A nanobody at the C-terminus of the flavoprotein WrbA

A phenylalanine ends the chain of the target, the bacterial flavoprotein WrbA, placing an aromatic ring beside a helix rich in alanine and glutamate. A series of nanobody variants was ranked against this site. All structures and changes in binding described here were predicted by computation, and none was observed in an experiment.

Target sequence: MNARKRLLIVFHSQTGNTARLAEAVLRGAQRVEETDTELKRAFDTRSEDLLVSDGVLLGTPENFGYMSGALKDFFDRTYYACEGKLVGMPYAVFISAGNDGRGAVREIGRIANGYRWKSVAEALIVRNPIKDENLLAAEELGEAMAAGLAMGIF

Starting nanobody, numbered sequentially along the chain: QVQLQESGGGLVQAGGSLRLSCTTSGFTSSIPYLSWFRQAPGEEREFVGEINQRGGSTRYADSVKGRFTISRDNAKNTFYLQMNSLKTEDTAVYYCARGFALIRDYYGGRVYYPWGQGTQVTVSS

The predicted pose of the binder on its target:
Amino acid sequence: MNARKRLLIVFHSQTGNTARLAEAVLRGAQRVEETDTELKRAFDTRSEDLLVSDGVLLGTPENFGYMSGALKDFFDRTYYACEGKLVGMPYAVFISAGNDGRGAVREIGRIANGYRWKSVAEALIVRNPIKDENLLAAEELGEAMAAGLAMGIF
Amino acid sequence: QVQLQESGGGLVQAGGSLRLSCTTSGFTSSIPYLSWFRQAPGEEREFVGEINQRGGSTRYADSVKGRFTISRDNAKNTFYLQMNSLKTEDTAVYYCARGFALIRDYYGGRVYYPWGQGTQVTVSS
């Protein structure tokens, strides 16, 4: 029996690039009617949002080889309330970057390991400028995540 | 919304040929991978083969290499599985499924969604 699954998309955006990716991820996820998907800015996201979620997508620009301060703040605010409660949470990451993007992915991965979350996709790293193909990849990431939750394969 | 529908199944004698079709609808972007699976009664689904987004690269299960060919017709939004030199052990329900490029399952394998409803292939001796 498949209870309805909840997918949370948490993101921060400074120049609009990550927001464009996040909106594409939402569009893709919403193609899967069996999964309830919510898009929230990192500053607006609380531990209660995580605690009711079955999967999470994290979006951030890469700032000087790290995730945005806003996404880090989200982690700092939610860790203790969620400690031990989200083991095995499937997650994936999307990054807007001027260059590499790998620093942000690494830093998120270290924190996700502390939550004992499970990475279920290669990070989507989009180097500026964003192209139509990048938005299509973001849509696929969202749809794939929502479908995987609905089918119970995570 | 997005859908896959198989057709072309039927009864065929061993040594014969059959072509299955997988018609796609509702997709707003290119399909990264289209794969064929089969399932015999009482068995788990078995990978048969796949074709990637570029339309040139294919791969096949060892049990069907040299006998089966996957192709596509972009104008008809259709993918094909050409099955030659059929054997009784090829009897199964055949499914097509869209594979995602980025997401992976627990074992690092490709995740598939949606699946078609299947078409029966029966190979008589």

At the start, the nanobody engaged WrbA mainly through CDR3. Its Phe100, Leu102, Ile103 and Tyr113 lay along the helix, and Arg98 formed a salt bridge with target Glu143. Each mutant was built on and compared with the template, the best design up to that point.

The I103L mutant was expected to be a weaker binder than the start. Ile103 had rested against Val120, Ala144, Met145 and Phe154 of WrbA, whereas the mutant could not be placed reliably. Since the two side chains are isomers, shape probably mattered here as well as hydrophobicity.

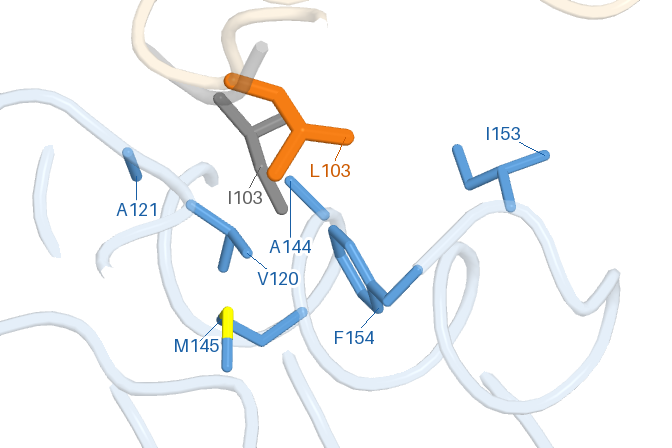
I103L near target Val120, Ala144, Met145 and Phe154, with the old side chain gray, the new one orange and target residues blue. Dashes in these pictures mark polar contacts in a single prediction; a bond that most other predictions lack is treated as absent in the text.

With L102I/I103V the modelled interaction got much stronger, and this mutant became the template. Ile102 lay against target Glu140 and Leu141, without the backbone hydrogen bonds that leucine had made to Glu122 and Glu140. The shorter Val103 gave up target Met145 but kept Val120, Ala144 and Phe154. Nanobody Tyr106 meanwhile reached Val120, Phe154 and the backbone of Gly88 in WrbA. The loop may have settled better as a whole, though neither mutation could be credited alone.

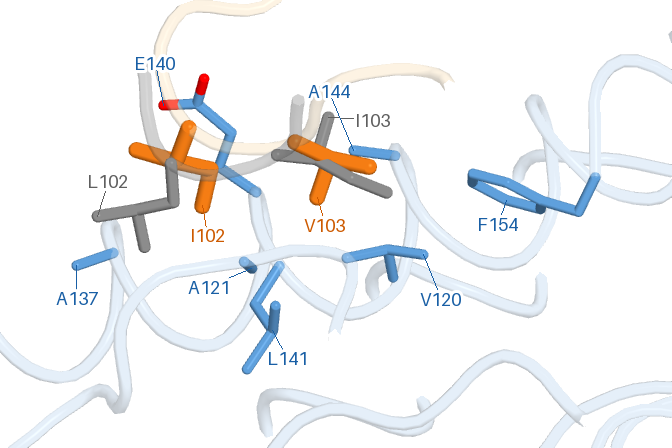
L102I/I103V among target Val120, Glu140, Leu141, Ala144 and Phe154.

V103I/R104I left the modelled interaction about the same. Ile103 only grazed target Val120 and Ala121, while Ile104 replaced arginine's backbone hydrogen bond to Val120 with nonpolar contacts to Val120 and Phe154. Nanobody Thr28 lost its hydrogen bond to target Arg31. One position seemed to take over part of its neighbor's role, and the template was kept.

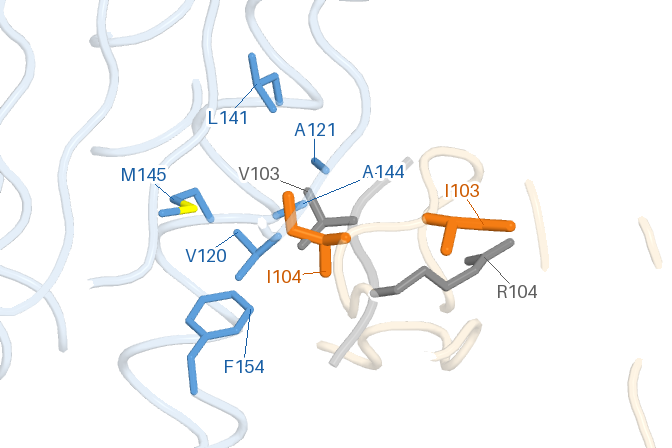
V103I/R104I beside target Val120, Ala121, Ala144 and Phe154.

The S30D mutant was expected to bind about as well as the template and was set aside. Neither serine nor aspartate at this CDR1 position made lasting contact with WrbA, so the added charge presumably had little to act on.

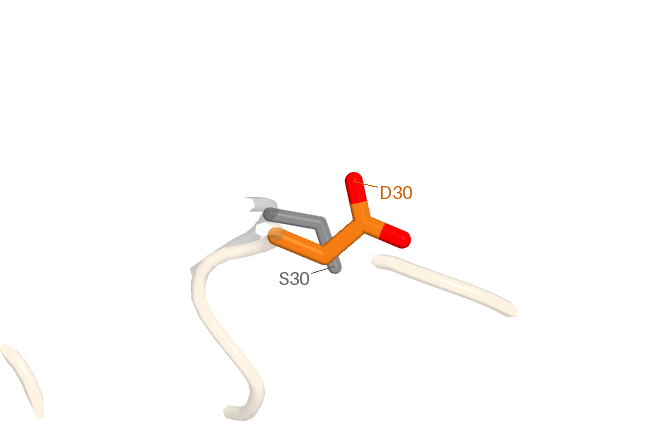
S30D, with no target residue near enough to be drawn.

T28G/V111T made the modelled interaction much weaker. Glycine removed the side chain of a residue hydrogen-bonded to target Arg31, and threonine put a hydroxyl where valine had met the nonpolar Ile153 of WrbA. Either could have been costly, but the mutant's placement was too uncertain to show what had changed.

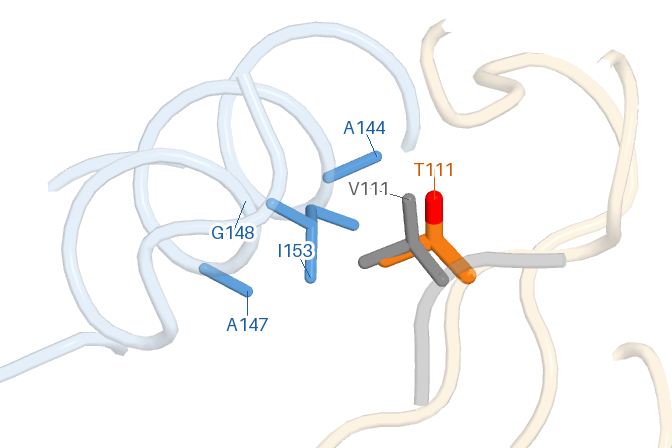
V111T near target Ala147, Gly148 and Ile153.

F100S was expected to give a much weaker binder. The ring of Phe100 had covered Glu140, Glu143, Ala144 and Ala147 on the target helix, where small alanines leave room for a broad side chain. No dependable arrangement emerged for the mutant, but serine was probably too small and polar to cover that surface.

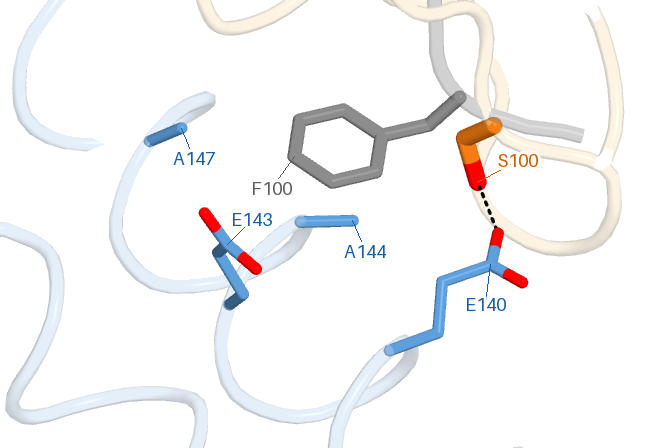
F100S facing target Glu140, Glu143, Ala144 and Ala147.

With F100Y the modelled interaction also got much weaker. Tyrosine kept the ring and added only a hydroxyl, yet the complex could no longer be modelled with confidence. Aromatic character alone thus seemed insufficient on this face of the helix, perhaps because the hydroxyl needed extra room or was costly to remove from water.

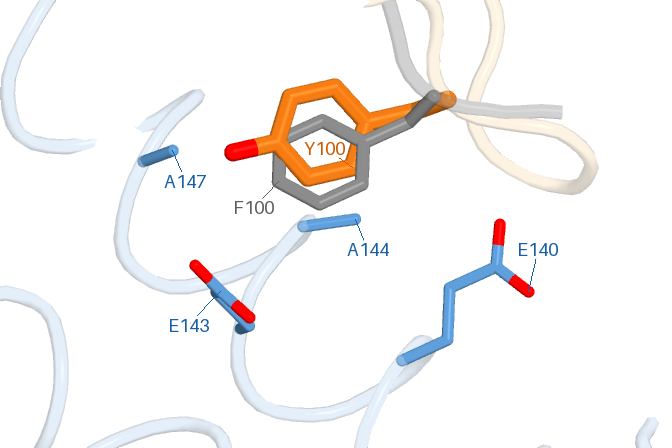
F100Y beside target Glu140, Glu143, Ala144 and Ala147.

The Y106R mutant was expected to be a stronger binder and took over as the template. Tyr106 had touched target Lys118, Val120 and Phe154 and bonded to the Gly88 backbone. Arg106 instead lay along Ile153 and Phe154, hydrogen-bonding to the backbones of Gly152 and Phe154 and pairing its own backbone with that of Ile153. Arginine, a long, positively charged donor, plausibly suited the oxygens at the chain's end, although nanobody Val103 lost contact with target Val120.

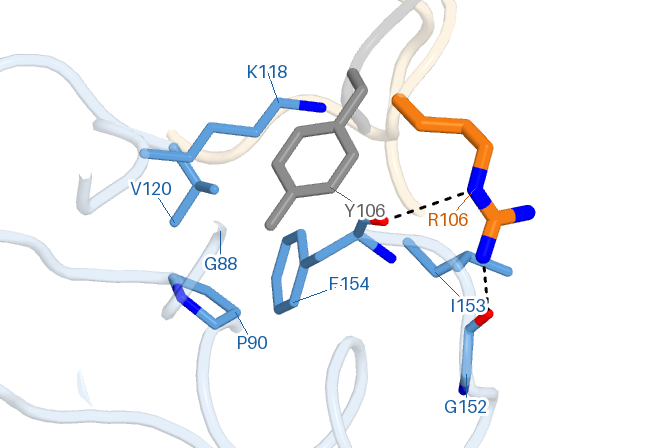
Y106R among target Gly88, Lys118, Gly152, Ile153 and Phe154.

On this template, F100Y/Y113A made the modelled interaction much weaker. Tyr100 gained a hydrogen bond to target Glu143 but left Glu140, as did the backbone of nanobody Ala101. Tyr113 had spanned target Val32, Ala147 and Met151 and bonded to Glu34, whereas alanine reached only Met151. Because F100Y had been harmful alone, the cost of Y113A remained unclear.

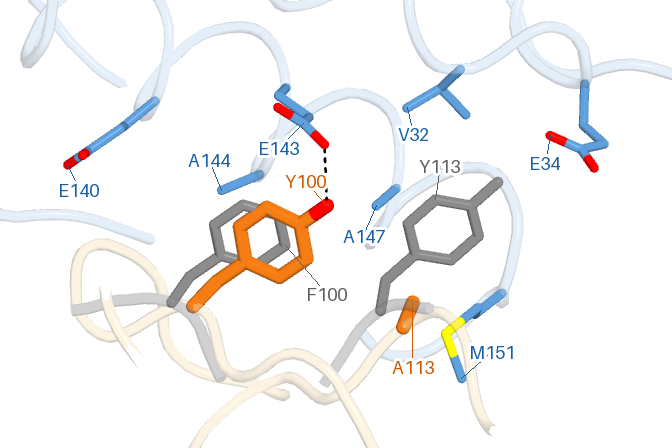
F100Y/Y113A with target Val32, Glu34, Glu143, Ala147 and Met151.

The V103G/D105E mutant was expected to be a far weaker binder. Glycine lost valine's contacts with target Ala121, Ala144 and Phe154, and Glu105 did not keep aspartate's contact with Ile153. The nanobody shifted, bringing its Tyr107 onto target Val120 and Phe154 but breaking the backbone bond from its Arg104 to Val120. A missing nonpolar anchor and a more flexible loop were plausible causes.

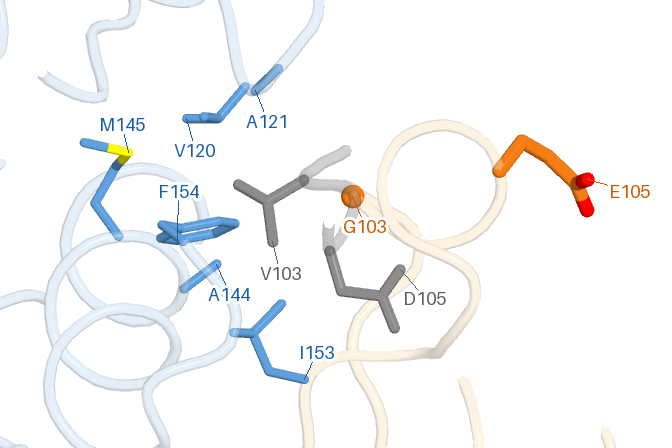
V103G/D105E near target Ala121, Ala144, Ile153 and Phe154.

With P32K the modelled interaction got stronger, and the mutation was carried forward. Pro32 in CDR1 had only brushed target Glu140, whereas lysine lay against it and formed a salt bridge. Pairing this acid apparently outweighed the lost contact between nanobody Tyr113 and target Met151.

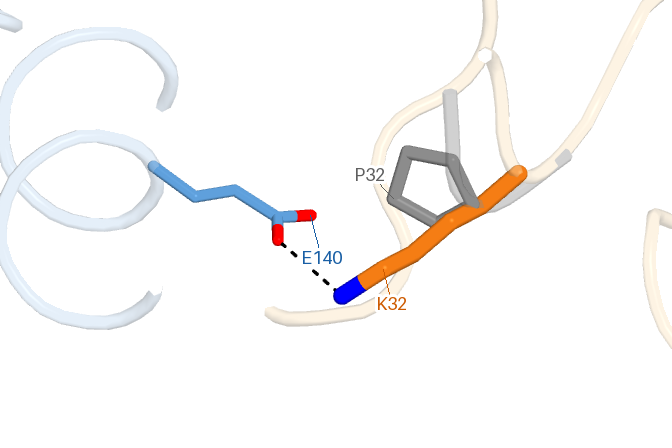
P32K beside target Glu140.

T28W/I102N brought no appreciable change in the modelled interaction, and the template stood. Thr28 by then scarcely met target Arg31, and tryptophan found no steady partner, though nanobody Phe27 came against Arg31. Asn102 stayed on target Glu140 but lost Leu141, suggesting that position 102 did not have to be hydrophobic.

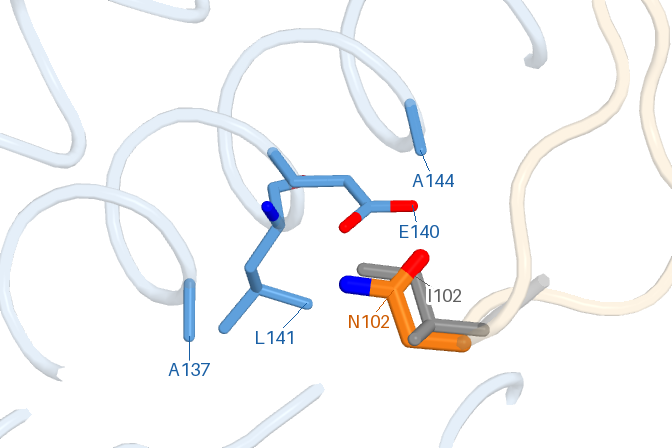
I102N near target Glu140 and Leu141.

R98N/I102Y was expected to yield a much weaker binder. The short, neutral Asn98 lost arginine's salt bridge to target Glu143. Tyr102 traded target Leu141 for Ala137 and made a backbone hydrogen bond to Glu140, while other nanobody residues gained contacts with target Arg31 and Met151. The broken charge pair was the likelier cause, although it was not tested alone.

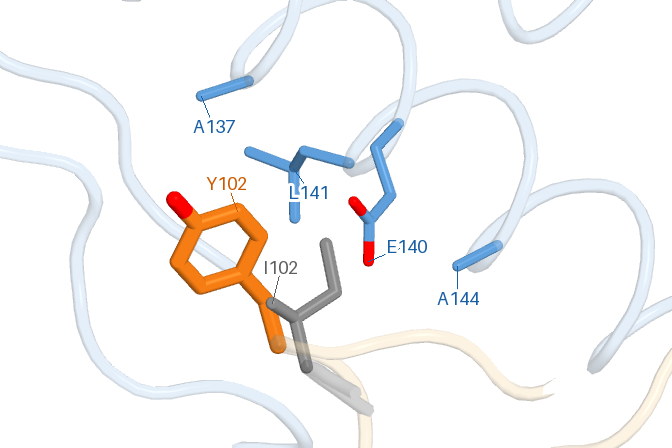
I102Y beside target Ala137, Glu140 and Leu141.

Under R106D/Y113V the modelled interaction got far weaker. Asp106 formed a salt bridge with target Lys118 but gave up arginine's bonds to the C-terminus, and nanobody Asp105 left target Ile153. Val113 touched target Ala147 and Met151 without tyrosine's reach to Val32 and Glu34. The new charge pair evidently did not repay these losses.

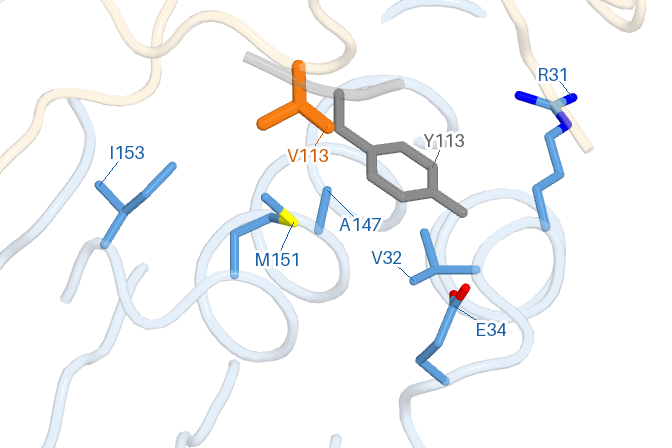
Y113V among target Val32, Glu34, Ala147 and Met151.

The D105S/R106S mutant was expected to be a weaker binder. Ser105 preserved the contact with target Ile153. Ser106 hydrogen-bonded to target Lys118 and Ile153 and still touched Phe154, but lacked arginine's bonds to the Gly152 and Phe154 backbones. Length and charge may therefore have counted beyond the mere ability to form hydrogen bonds.

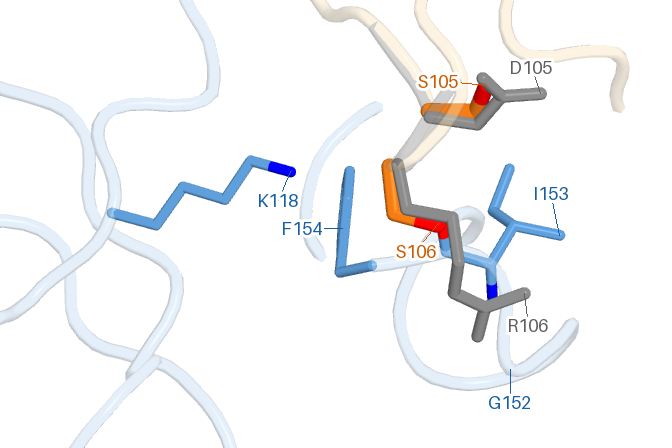
D105S/R106S near target Lys118, Gly152, Ile153 and Phe154.

T28Y/R106L likewise made the modelled interaction weaker. Tyr28 had no persistent contact, where threonine had made only a marginal one. Leu106 rested against target Lys118 and Phe154 without hydrogen bonds. Although a second mutation accompanied each replacement of Arg106, the pattern fitted a preference for arginine there.

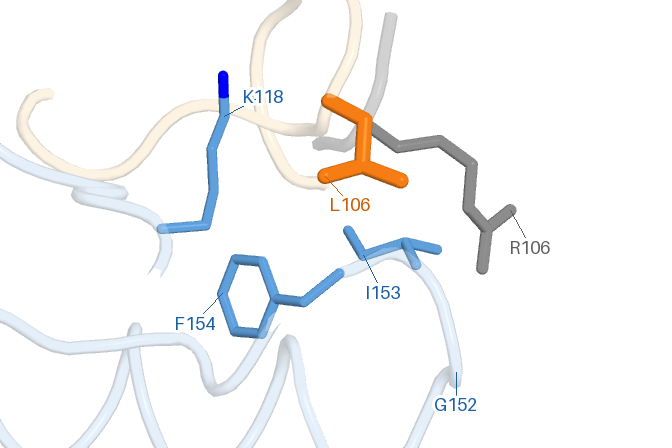
R106L beside target Lys118, Ile153 and Phe154.

The I102K/R104F mutant was expected to be a stronger binder and became the template. Position 102 moved from target Glu140 and Leu141 to Glu122, where lysine lay against the acid and paired backbone to backbone. Phe104 kept the backbone bond to target Val120 and added contact with Ala121, which nanobody Val103 also touched. Nanobody Ser29 gained a hydrogen bond to target Glu140, while Tyr113 lost its bond to target Glu34. Closer pairing along WrbA residues 120 to 122 may explain the gain, but the two mutations were not separated.

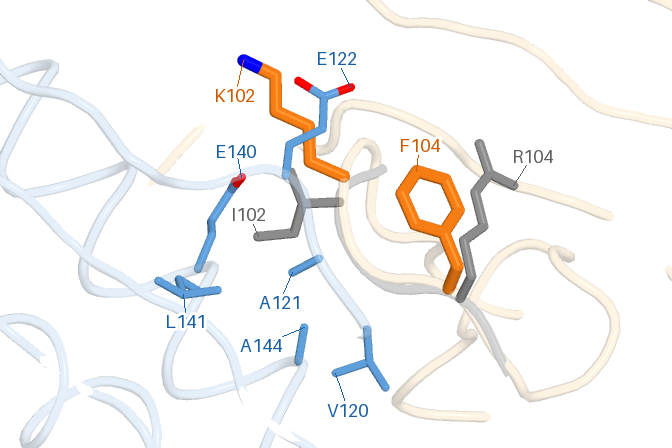
I102K/R104F along target Val120, Ala121, Glu122 and Glu140.

This last template was the best of the series. It differed from the start by P32K/L102K/I103V/R104F/Y106R, had a confidently predicted interface, and was expected to be a much stronger binder than the starting nanobody.

Final sequence: QVQLQESGGGLVQAGGSLRLSCTTSGFTSSIKYLSWFRQAPGEEREFVGEINQRGGSTRYADSVKGRFTISRDNAKNTFYLQMNSLKTEDTAVYYCARGFAKVFDRYGGRVYYPWGQGTQVTVSS

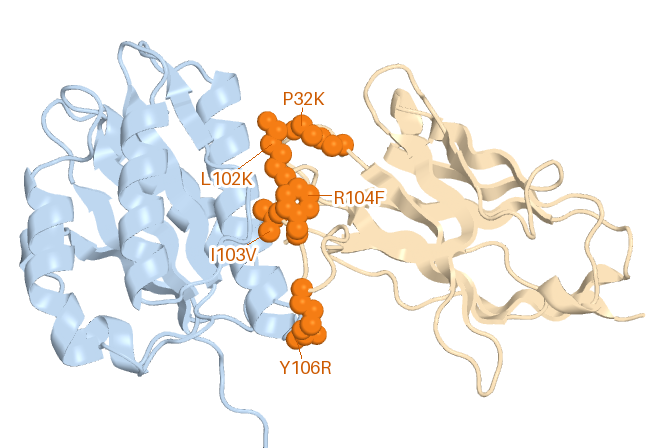
The final complex, with WrbA pale blue, the nanobody pale orange and the side chains that differ from the start as orange spheres.

The predictions favored a nonpolar center bordered by positive charges. At the center, nanobody Phe100 and a β-branched residue at 103, valine in the best design, covered the surface around target Ala144. Nanobody Val111 and Tyr113 extended that cover to target Ile153, Val32 and Ala147. At the border, Lys32 and Arg98 paired with target Glu140 and Glu143, and Arg106 held the C-terminal backbone. Positions 102 and 104 accepted varied side chains, with lysine and phenylalanine together doing best as their backbones bonded to target Glu122 and Val120.

The predictions disfavored serine or tyrosine at 100 and leucine at 103. On the less direct evidence of paired mutations, they also argued against glycine at 103, replacing Arg98 or Arg106, shrinking Tyr113, and combining glycine at 28 with threonine at 111.